# Tuning a minibinder against an Owenweeksia hongkongensis putative phosphatase

The target is a putative phosphatase from Owenweeksia hongkongensis.

Target sequence: MDIKLAVLDMAGTTVRDNKEVENCFAESLVQAGLQISEERILAVQGWSKYFVFETLWAEVIGKDHPDYRKRVDENYALFKQILENHYKKHPAQPQPFAEETFQWLREKGVKIALTTGFYREITDVILAQLGWNKGLDDNHLANGQGIINCSLCSDDVENGRPAPDMIFLAMKKLGINDVKQVLKIGDTPSDLEAGKAAGAGVNLGILNGTHTKAQLQAIENTDLIEDLRGIKNYINNEVIV

Starting binder: NDREEFREFARKVGEIQIRHELEEIRRIAREGGSPANRAKIARIARNLLEMLRYLSRNYGLFNV

Predicted complex (target, then binder):
Amino acid sequence: MDIKLAVLDMAGTTVRDNKEVENCFAESLVQAGLQISEERILAVQGWSKYFVFETLWAEVIGKDHPDYRKRVDENYALFKQILENHYKKHPAQPQPFAEETFQWLREKGVKIALTTGFYREITDVILAQLGWNKGLDDNHLANGQGIINCSLCSDDVENGRPAPDMIFLAMKKLGINDVKQVLKIGDTPSDLEAGKAAGAGVNLGILNGTHTKAQLQAIENTDLIEDLRGIKNYINNEVIV
Amino acid sequence: NDREEFREFARKVGEIQIRHELEEIRRIAREGGSPANRAKIARIARNLLEMLRYLSRNYGLFNV
Repeated sequence: MDIKLAVLDMAGTTVRDNKEVENCFAESLVQAGLQISEERILAVQGWSKYFVFETLWAEVIGKDHPDYRKRVDENYALFKQILENHYKKHPAQPQPFAEETFQWLREKGVKIALTTGFYREITDVILAQLGWNKGLDDNHLANGQGIINCSLCSDDVENGRPAPDMIFLAMKKLGINDVKQVLKIGDTPSDLEAGKAAGAGVNLGILNGTHTKAQLQAIENTDLIEDLRGIKNYINNEVIV
Repeated sequence: NDREEFREFARKVGEIQIRHELEEIRRIAREGGSPANRAKIARIARNLLEMLRYLSRNYGLFNV
């Protein structure tokens, strides 16, 4: 069955991430007065950051603590501020072969959805810095020729990764009704779990992102590829002219 | 509303997925009952059950 939709993660997959997202997150924890082990930080990678702060503060002071919600909200605000300041100083850069891959997918008639665990405001900043928002409307959907066909972020769904919800939403918005026509790719275990949960026809992990081969091998997948060029091995559609 | 439209879409996708996985189970079963083929069918069945439980809990497909 031919692939009609590619669902690509951003940080660590299409957007370069040299631990800057992890570092922004860790800095926010320090500023909020949390001491969280490196092992625990790794375990929550790829989750919605608001949910991570809810989880961590519940572990430290309990959900019944009168300051619980305040601590969560303040920590999330710190994280957002640190992250926004980071991209202001260090504009986003594409991962190797990302833009070449977008062009190739368009030539194959494959629709492109970018997904992220980030909130909408920073997602839009990153897209603008890369020029990938060209052709997107106010609903983050291409109406004609664009670099990508849609942008989805954590704000757009009730359940972020590892749930399949962003994959299903991309399918709905782009008119794809069959998960076997979907290729999912990301660099985290939560990406692979989302693709598995959706039943995606092709579920890829990428090795030039933020997680090791061993970490990604623990999750059922179609393949682990070295970089985005490996997508071509799983798409055999005729060229669209 | 948007939430209900999304839920209906998720149900439709789930139904298509169920059909594909059952067809794949039937195809493997025709190849014979080798240990490798039984393991493949068990994996497909587990993944299908996980998907159905997720859809039921989150999109109201079944009350299970």

All structures and binding effects here are computed predictions, and none has been checked by experiment.

## Around the target's Glu158 and Asp165

The first variant carries Tyr54Gln, in the binder's second helix, where the tyrosine rests against the target's Pro164 and hydrogen-bonds to its Asp165. Binding is expected to increase relative to the starting design.

Gln54 keeps the Pro164 contact and loses the hydrogen bond, while the binder's Tyr59 settles against Asp165. These contacts do not clearly explain the gain. The variant becomes the template, the best design so far, on which new mutations are made.

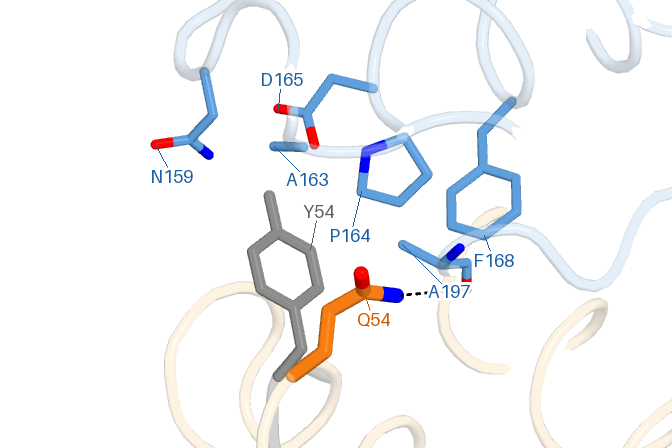
Tyr54Gln near the target's Pro164 and Asp165, with the old side chain in gray, the new one in orange and target residues in blue. The close-ups each come from a single predicted structure, whose polar contacts are dashed; the description keeps to bonds found in a majority of the models.

Arg7Leu replaces a first-helix arginine that forms a salt bridge with the target's Glu158. The modeled complex is about as stable as before. Leu7 finds no lasting partner, but the binder's Glu5 pairs with the target's Lys172, and nearby packing shifts. Gains and losses may cancel, and the template keeps Arg7.

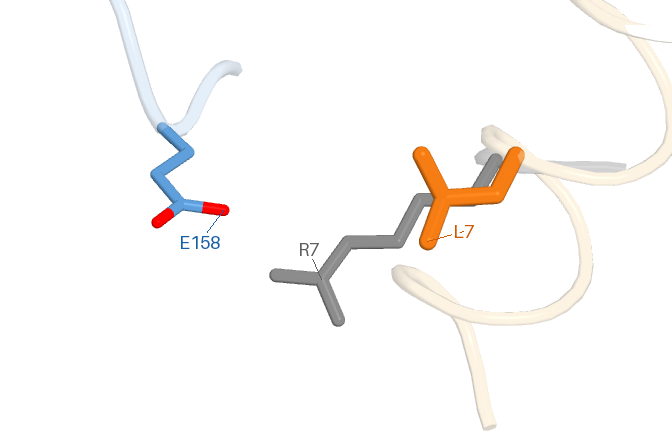
Arg7Leu beside the target's Glu158.

## Along the target from Asp165 to Lys180

Phe9Tyr and Tyr59His change one aromatic residue on each helix. Phe9 lies against the target's Phe168, Met171 and Lys172, while Tyr59 hydrogen-bonds to its Asp165 and touches Phe168. The predicted effect is strongly unfavorable for binding. The binder can no longer be placed reliably, and the pair is dropped. The added hydroxyl may suit a greasy patch poorly, or histidine may fall short of Asp165.

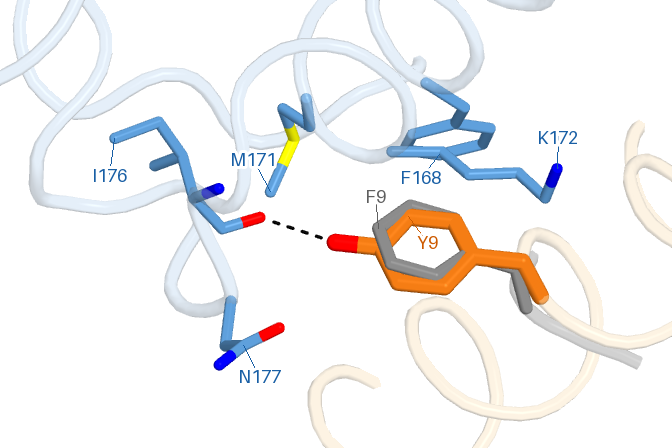
Phe9Tyr among the target's Phe168, Met171 and Lys172.

Val13Asp and Gln17Asn sit a turn apart on the first helix, where valine contacts the target's Phe168 and Met171, and glutamine its Val179. Predicted binding deteriorates sharply, with no dependable bound arrangement. Burying a carboxylate against nonpolar side chains is a plausible cost, though the shorter asparagine could contribute too. Neither is kept.

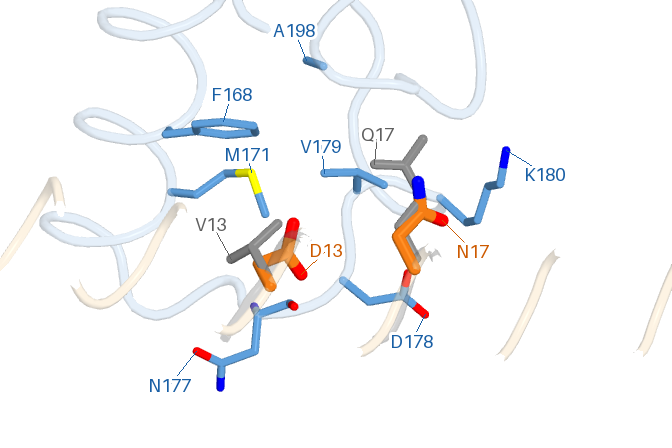
Val13Asp and Gln17Asn overlaid on the template's pose, near the target's Phe168, Met171 and Val179.

Ala10Leu and Lys12Glu alter the same helix. Ala10 touches the target's Phe168, and Lys12 has no consistent partner. Against the template, this variant is predicted to be a better binder.

Leu10 offers Phe168 a larger nonpolar surface, and Glu12 hydrogen-bonds to the target's Asn177. The binder's Phe9 and Val13 now reach Asn177 too, and its Ile16 meets the target's Asp178. Some contacts go, including the salt bridge from the binder's Arg7. A closer fit along the Asn177 loop may outweigh those losses, although the credit cannot be divided between the mutations. Both enter the template.

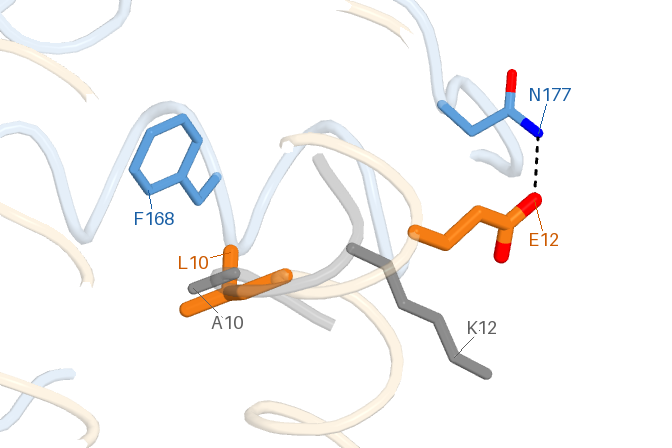
Ala10Leu and Lys12Glu with the target's Phe168 and Asn177.

Further along, Ile16Lys and His20Arg replace an isoleucine lying against the target's Asn177 and Asp178 and a histidine hydrogen-bonded to Asp178. With both installed, the binder is expected to be roughly equivalent. Lys16 hydrogen-bonds to Asn177, and Arg20 forms a salt bridge with Asp178. Such polar contacts may only repay the cost of shedding water, and the template stays unchanged.

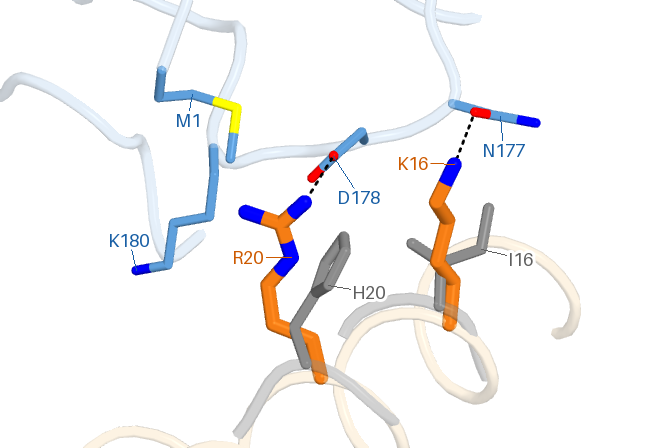
Ile16Lys and His20Arg by the target's Asn177, Asp178 and Lys180.

## The binder's aromatic side chains and their neighbors

Glu5Thr comes with Phe9Met. Glu5 only grazes the target's Lys172, whereas Phe9 nestles against its Met171, Lys172 and Asn177. Binding is expected to fall far below the template's, and no trustworthy complex emerges. Methionine is nonpolar, but its flexible chain may be a poor substitute for a flat ring.

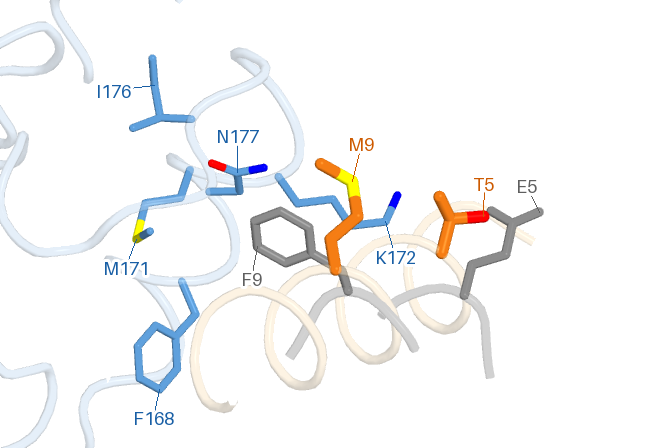
Phe9Met and Glu5Thr superimposed on the template's pose, near the target's Met171, Lys172 and Asn177.

Phe9Leu and Ile16Met change that same ring and the isoleucine beside the target's Asn177 and Asp178. The complex is predicted to be much less stable, and its geometry is uncertain. Both replacements are hydrophobic, which suggests that shape matters at one or both sites.

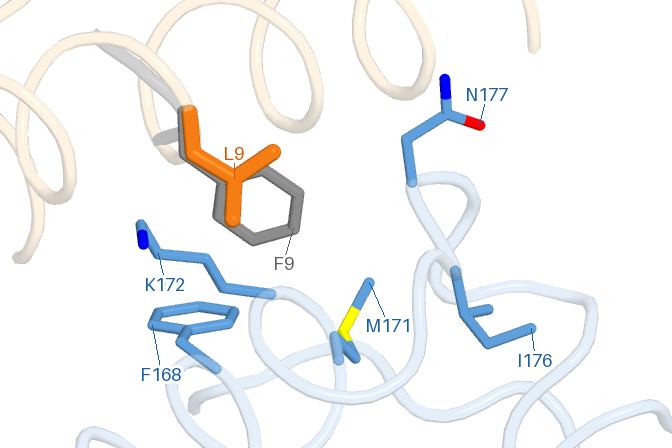
Phe9Leu laid over the template's pose, with the target's Met171, Lys172 and Asn177.

Phe6Met and Leu55Ile approach the target's Phe168 from different helices. Both original residues touch it, and Phe6 also meets the target's Leu169 and Lys172. The computed effect is highly unfavorable. The new side chains keep the same partners, but the binder's Tyr59 loses its hydrogen bond to the target's Asp165 as the binder's Asn58 gains one. Altered packing may be responsible, though the contacts hardly explain so large a drop.

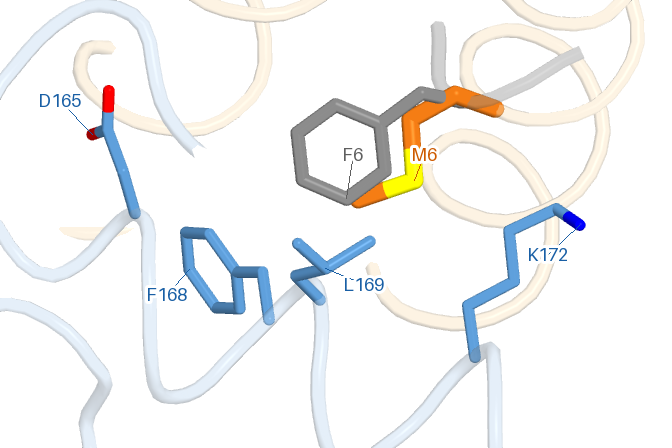
Phe6Met against the target's Phe168, Leu169 and Lys172.

Tyr59Trp, on its own, replaces the tyrosine that hydrogen-bonds to the target's Asp165. Modeled binding worsens greatly. Trp59 makes no lasting contact, and the distant salt bridge between the binder's Glu21 and the target's Lys180 also disappears. The bulkier ring, lacking a hydroxyl, probably cannot reproduce the bond and may shift the whole binder. The template's aromatic residues all stay.

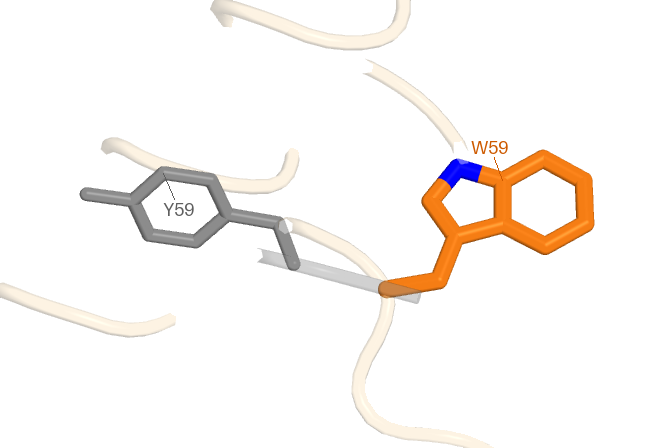
Tyr59Trp with the old binder overlaid on the new pose and no target residue near enough to draw.

## Opposite the target's Glu158

Arg3Glu reverses a charge near the start of the first helix, where arginine lies against the target's Glu158 in a salt bridge. The prediction is a poorer binder than the template. Glu3 puts one negative charge close to another, so repulsion likely replaces attraction.

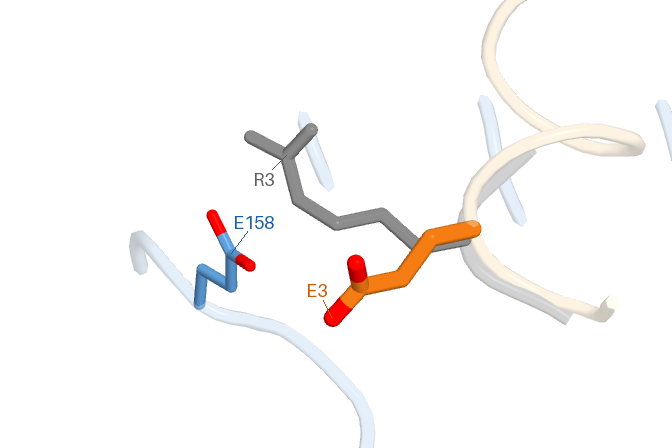
Arg3Glu facing the target's Glu158.

Arg3His exchanges the same salt-bridging arginine for a shorter, mostly neutral residue. With histidine installed, the binder is again expected to be inferior. His3 has no stable contact with the target, suggesting that losing the bridge is costly even without repulsion. Arg3 stays.

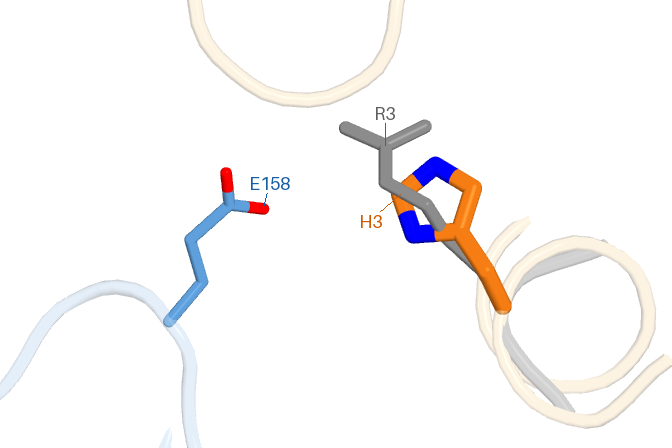
Arg3His with the target's Glu158.

## The first helix beside the target's Met171

Glu5Arg and Phe9Ser change the glutamate that brushes the target's Lys172 and the ring that covers its Met171, Lys172 and Asn177. Binding is expected to decrease steeply, and the binder has no convincing placement. Serine offers little nonpolar surface and arginine may repel Lys172, so either could contribute.

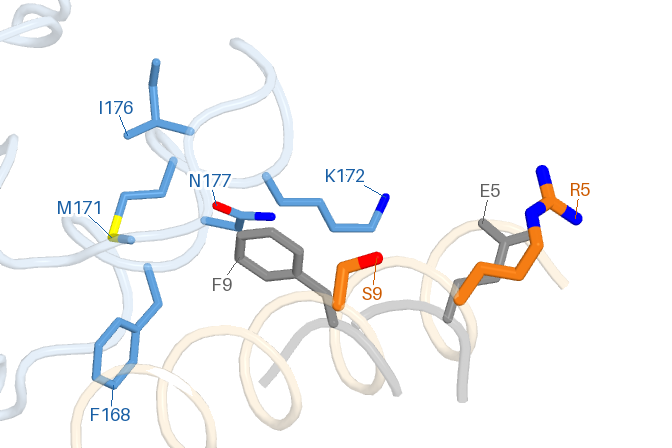
Phe9Ser and Glu5Arg mapped onto the template's pose, near the target's Met171 and Lys172.

Val13His alone replaces the small branched residue tucked against the target's Met171 and Asn177. The computed complex is far less stable, with no well-defined binding mode. Together with the earlier aspartate variant, this suggests a site suited to a compact, nonpolar side chain.

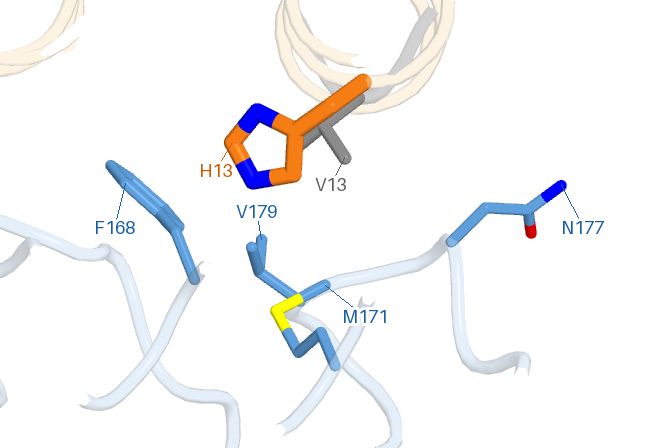
Val13His placed on the template's pose, among the target's Met171, Asn177 and Val179.

Phe9Trp and Gln17Arg enlarge the ring beside the target's Met171 and the side chain resting on its Val179. The predicted effect on binding is very unfavorable.

Trp9 keeps the old partners and extends to the target's Gly175 and Ile176. Arg17 hydrogen-bonds to the backbone of the target's Ala198 but comes close to its positively charged Lys180. Repulsion or crowding may outweigh the added contacts. The template retains Phe9, Val13 and Gln17.

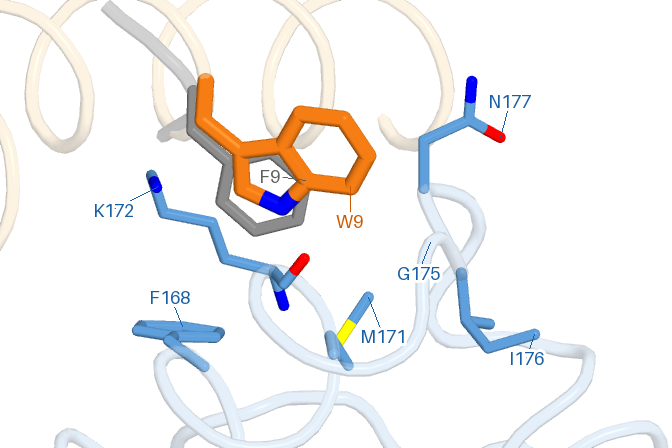
Phe9Trp alongside the target's Met171, Lys172, Gly175, Ile176 and Asn177.

## Beside the target's Pro164

Gln54Tyr returns the starting residue to a position where glutamine leans on the target's Pro164. Predicted binding improves, and this variant becomes the template.

Tyr54 hydrogen-bonds to the target's Asn159 and Asp165 and lies along its Ala163, Pro164 and Asp165. The opposite swap was favored earlier, but Leu10 and Glu12 have arrived since. They may seat the binder so that the ring and its hydroxyl fit better than they did at the start.

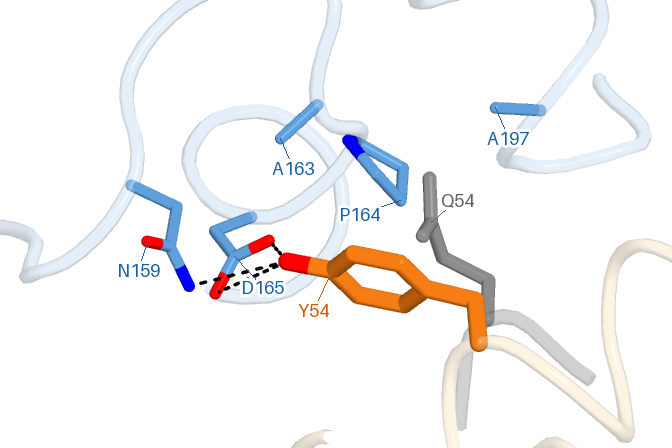
Gln54Tyr with the target's Asn159, Ala163, Pro164 and Asp165.

## Around the target's Phe168, Lys172 and Lys196

Phe9Leu is now paired with Glu50Met. Phe9 contacts the target's Met171, Lys172, Ile176 and Asn177, while Glu50, on the second helix, just skims its Lys196. The variant is predicted to be a much poorer binder and cannot be positioned with confidence. Both Leu9 variants fare alike, which points to the missing ring, although neither isolates it.

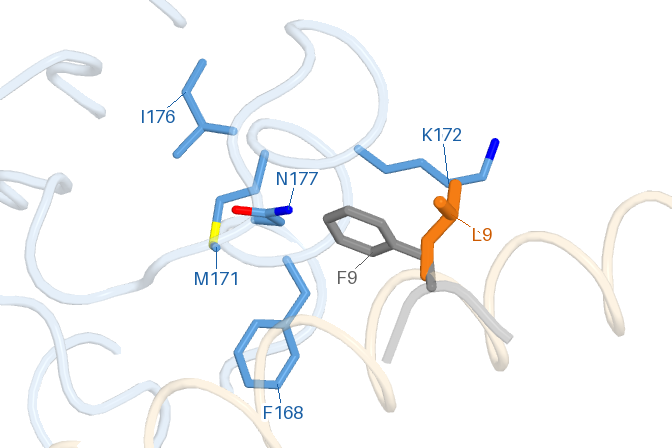
Phe9Leu overlaid on the template's pose, beside the target's Met171, Lys172, Ile176 and Asn177.

Glu5Tyr and Leu10Met replace the glutamate at the edge of the target's Lys172 and the leucine on its Phe168. With these installed, the binder is expected to be weaker. Tyr5 still makes only glancing contact and Met10 still meets Phe168, but the binder's Phe9 loses touch with the target's Ile176. Looser packing is a possible cause, and neither mutation is kept.

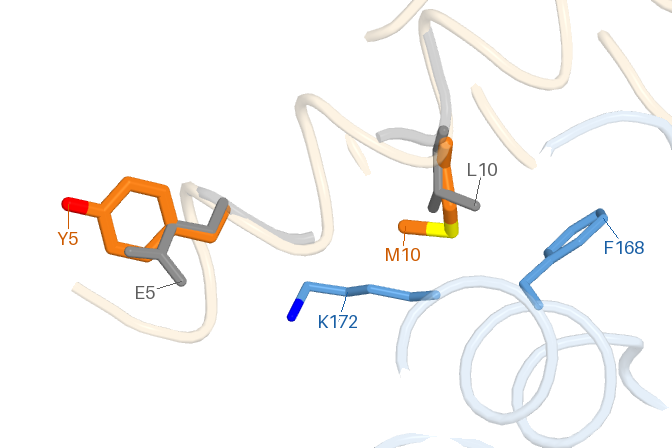
Leu10Met and Glu5Tyr near the target's Phe168 and Lys172.

## The whole interface

The best design overall is the template obtained with Gln54Tyr. It differs from the start only by Ala10Leu and Lys12Glu, yet is predicted to bind far better, with a confidently modeled interface.

Final binder: NDREEFREFLREVGEIQIRHELEEIRRIAREGGSPANRAKIARIARNLLEMLRYLSRNYGLFNV

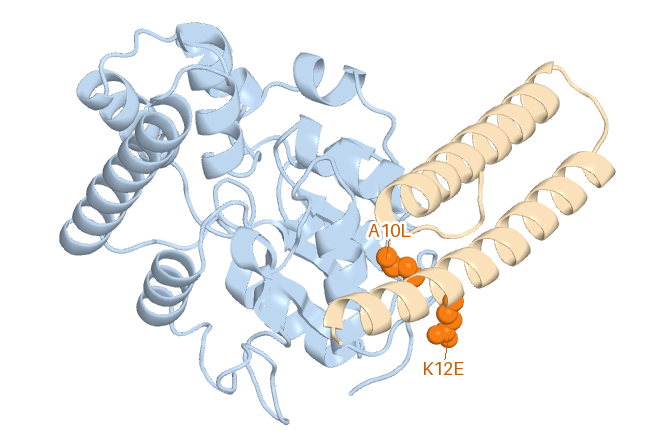
The final complex, with the target in pale blue, the binder in pale orange and the side chains from Ala10Leu and Lys12Glu as orange spheres.

The predictions favor a nonpolar face on the binder's first helix, with Phe6 and Leu10 against the target's Phe168, and Phe9 and a compact Val13 against its Met171. Leu10 is favored together with Glu12, which hydrogen-bonds to the target's Asn177. Every variant replacing Phe9 fares much worse, though each also carries another mutation.

Around that face, the models prefer a long, positive Arg3 for the target's Glu158 and, in this final setting, tyrosines at binder positions 54 and 59 to hydrogen-bond with its Asp165. The binder's His20 and Glu21 meet the target's Asp178 and Lys180, and its Arg43 and Asn47 engage the target's Glu220, but their individual worth is untested.

The predictions argue against an acidic or short residue at binder position 3, a charged or bulky polar one at 13, and tryptophan at 59. They also caution against trading the phenylalanines for other hydrophobic residues, since this target appears to reward fit more than added contacts.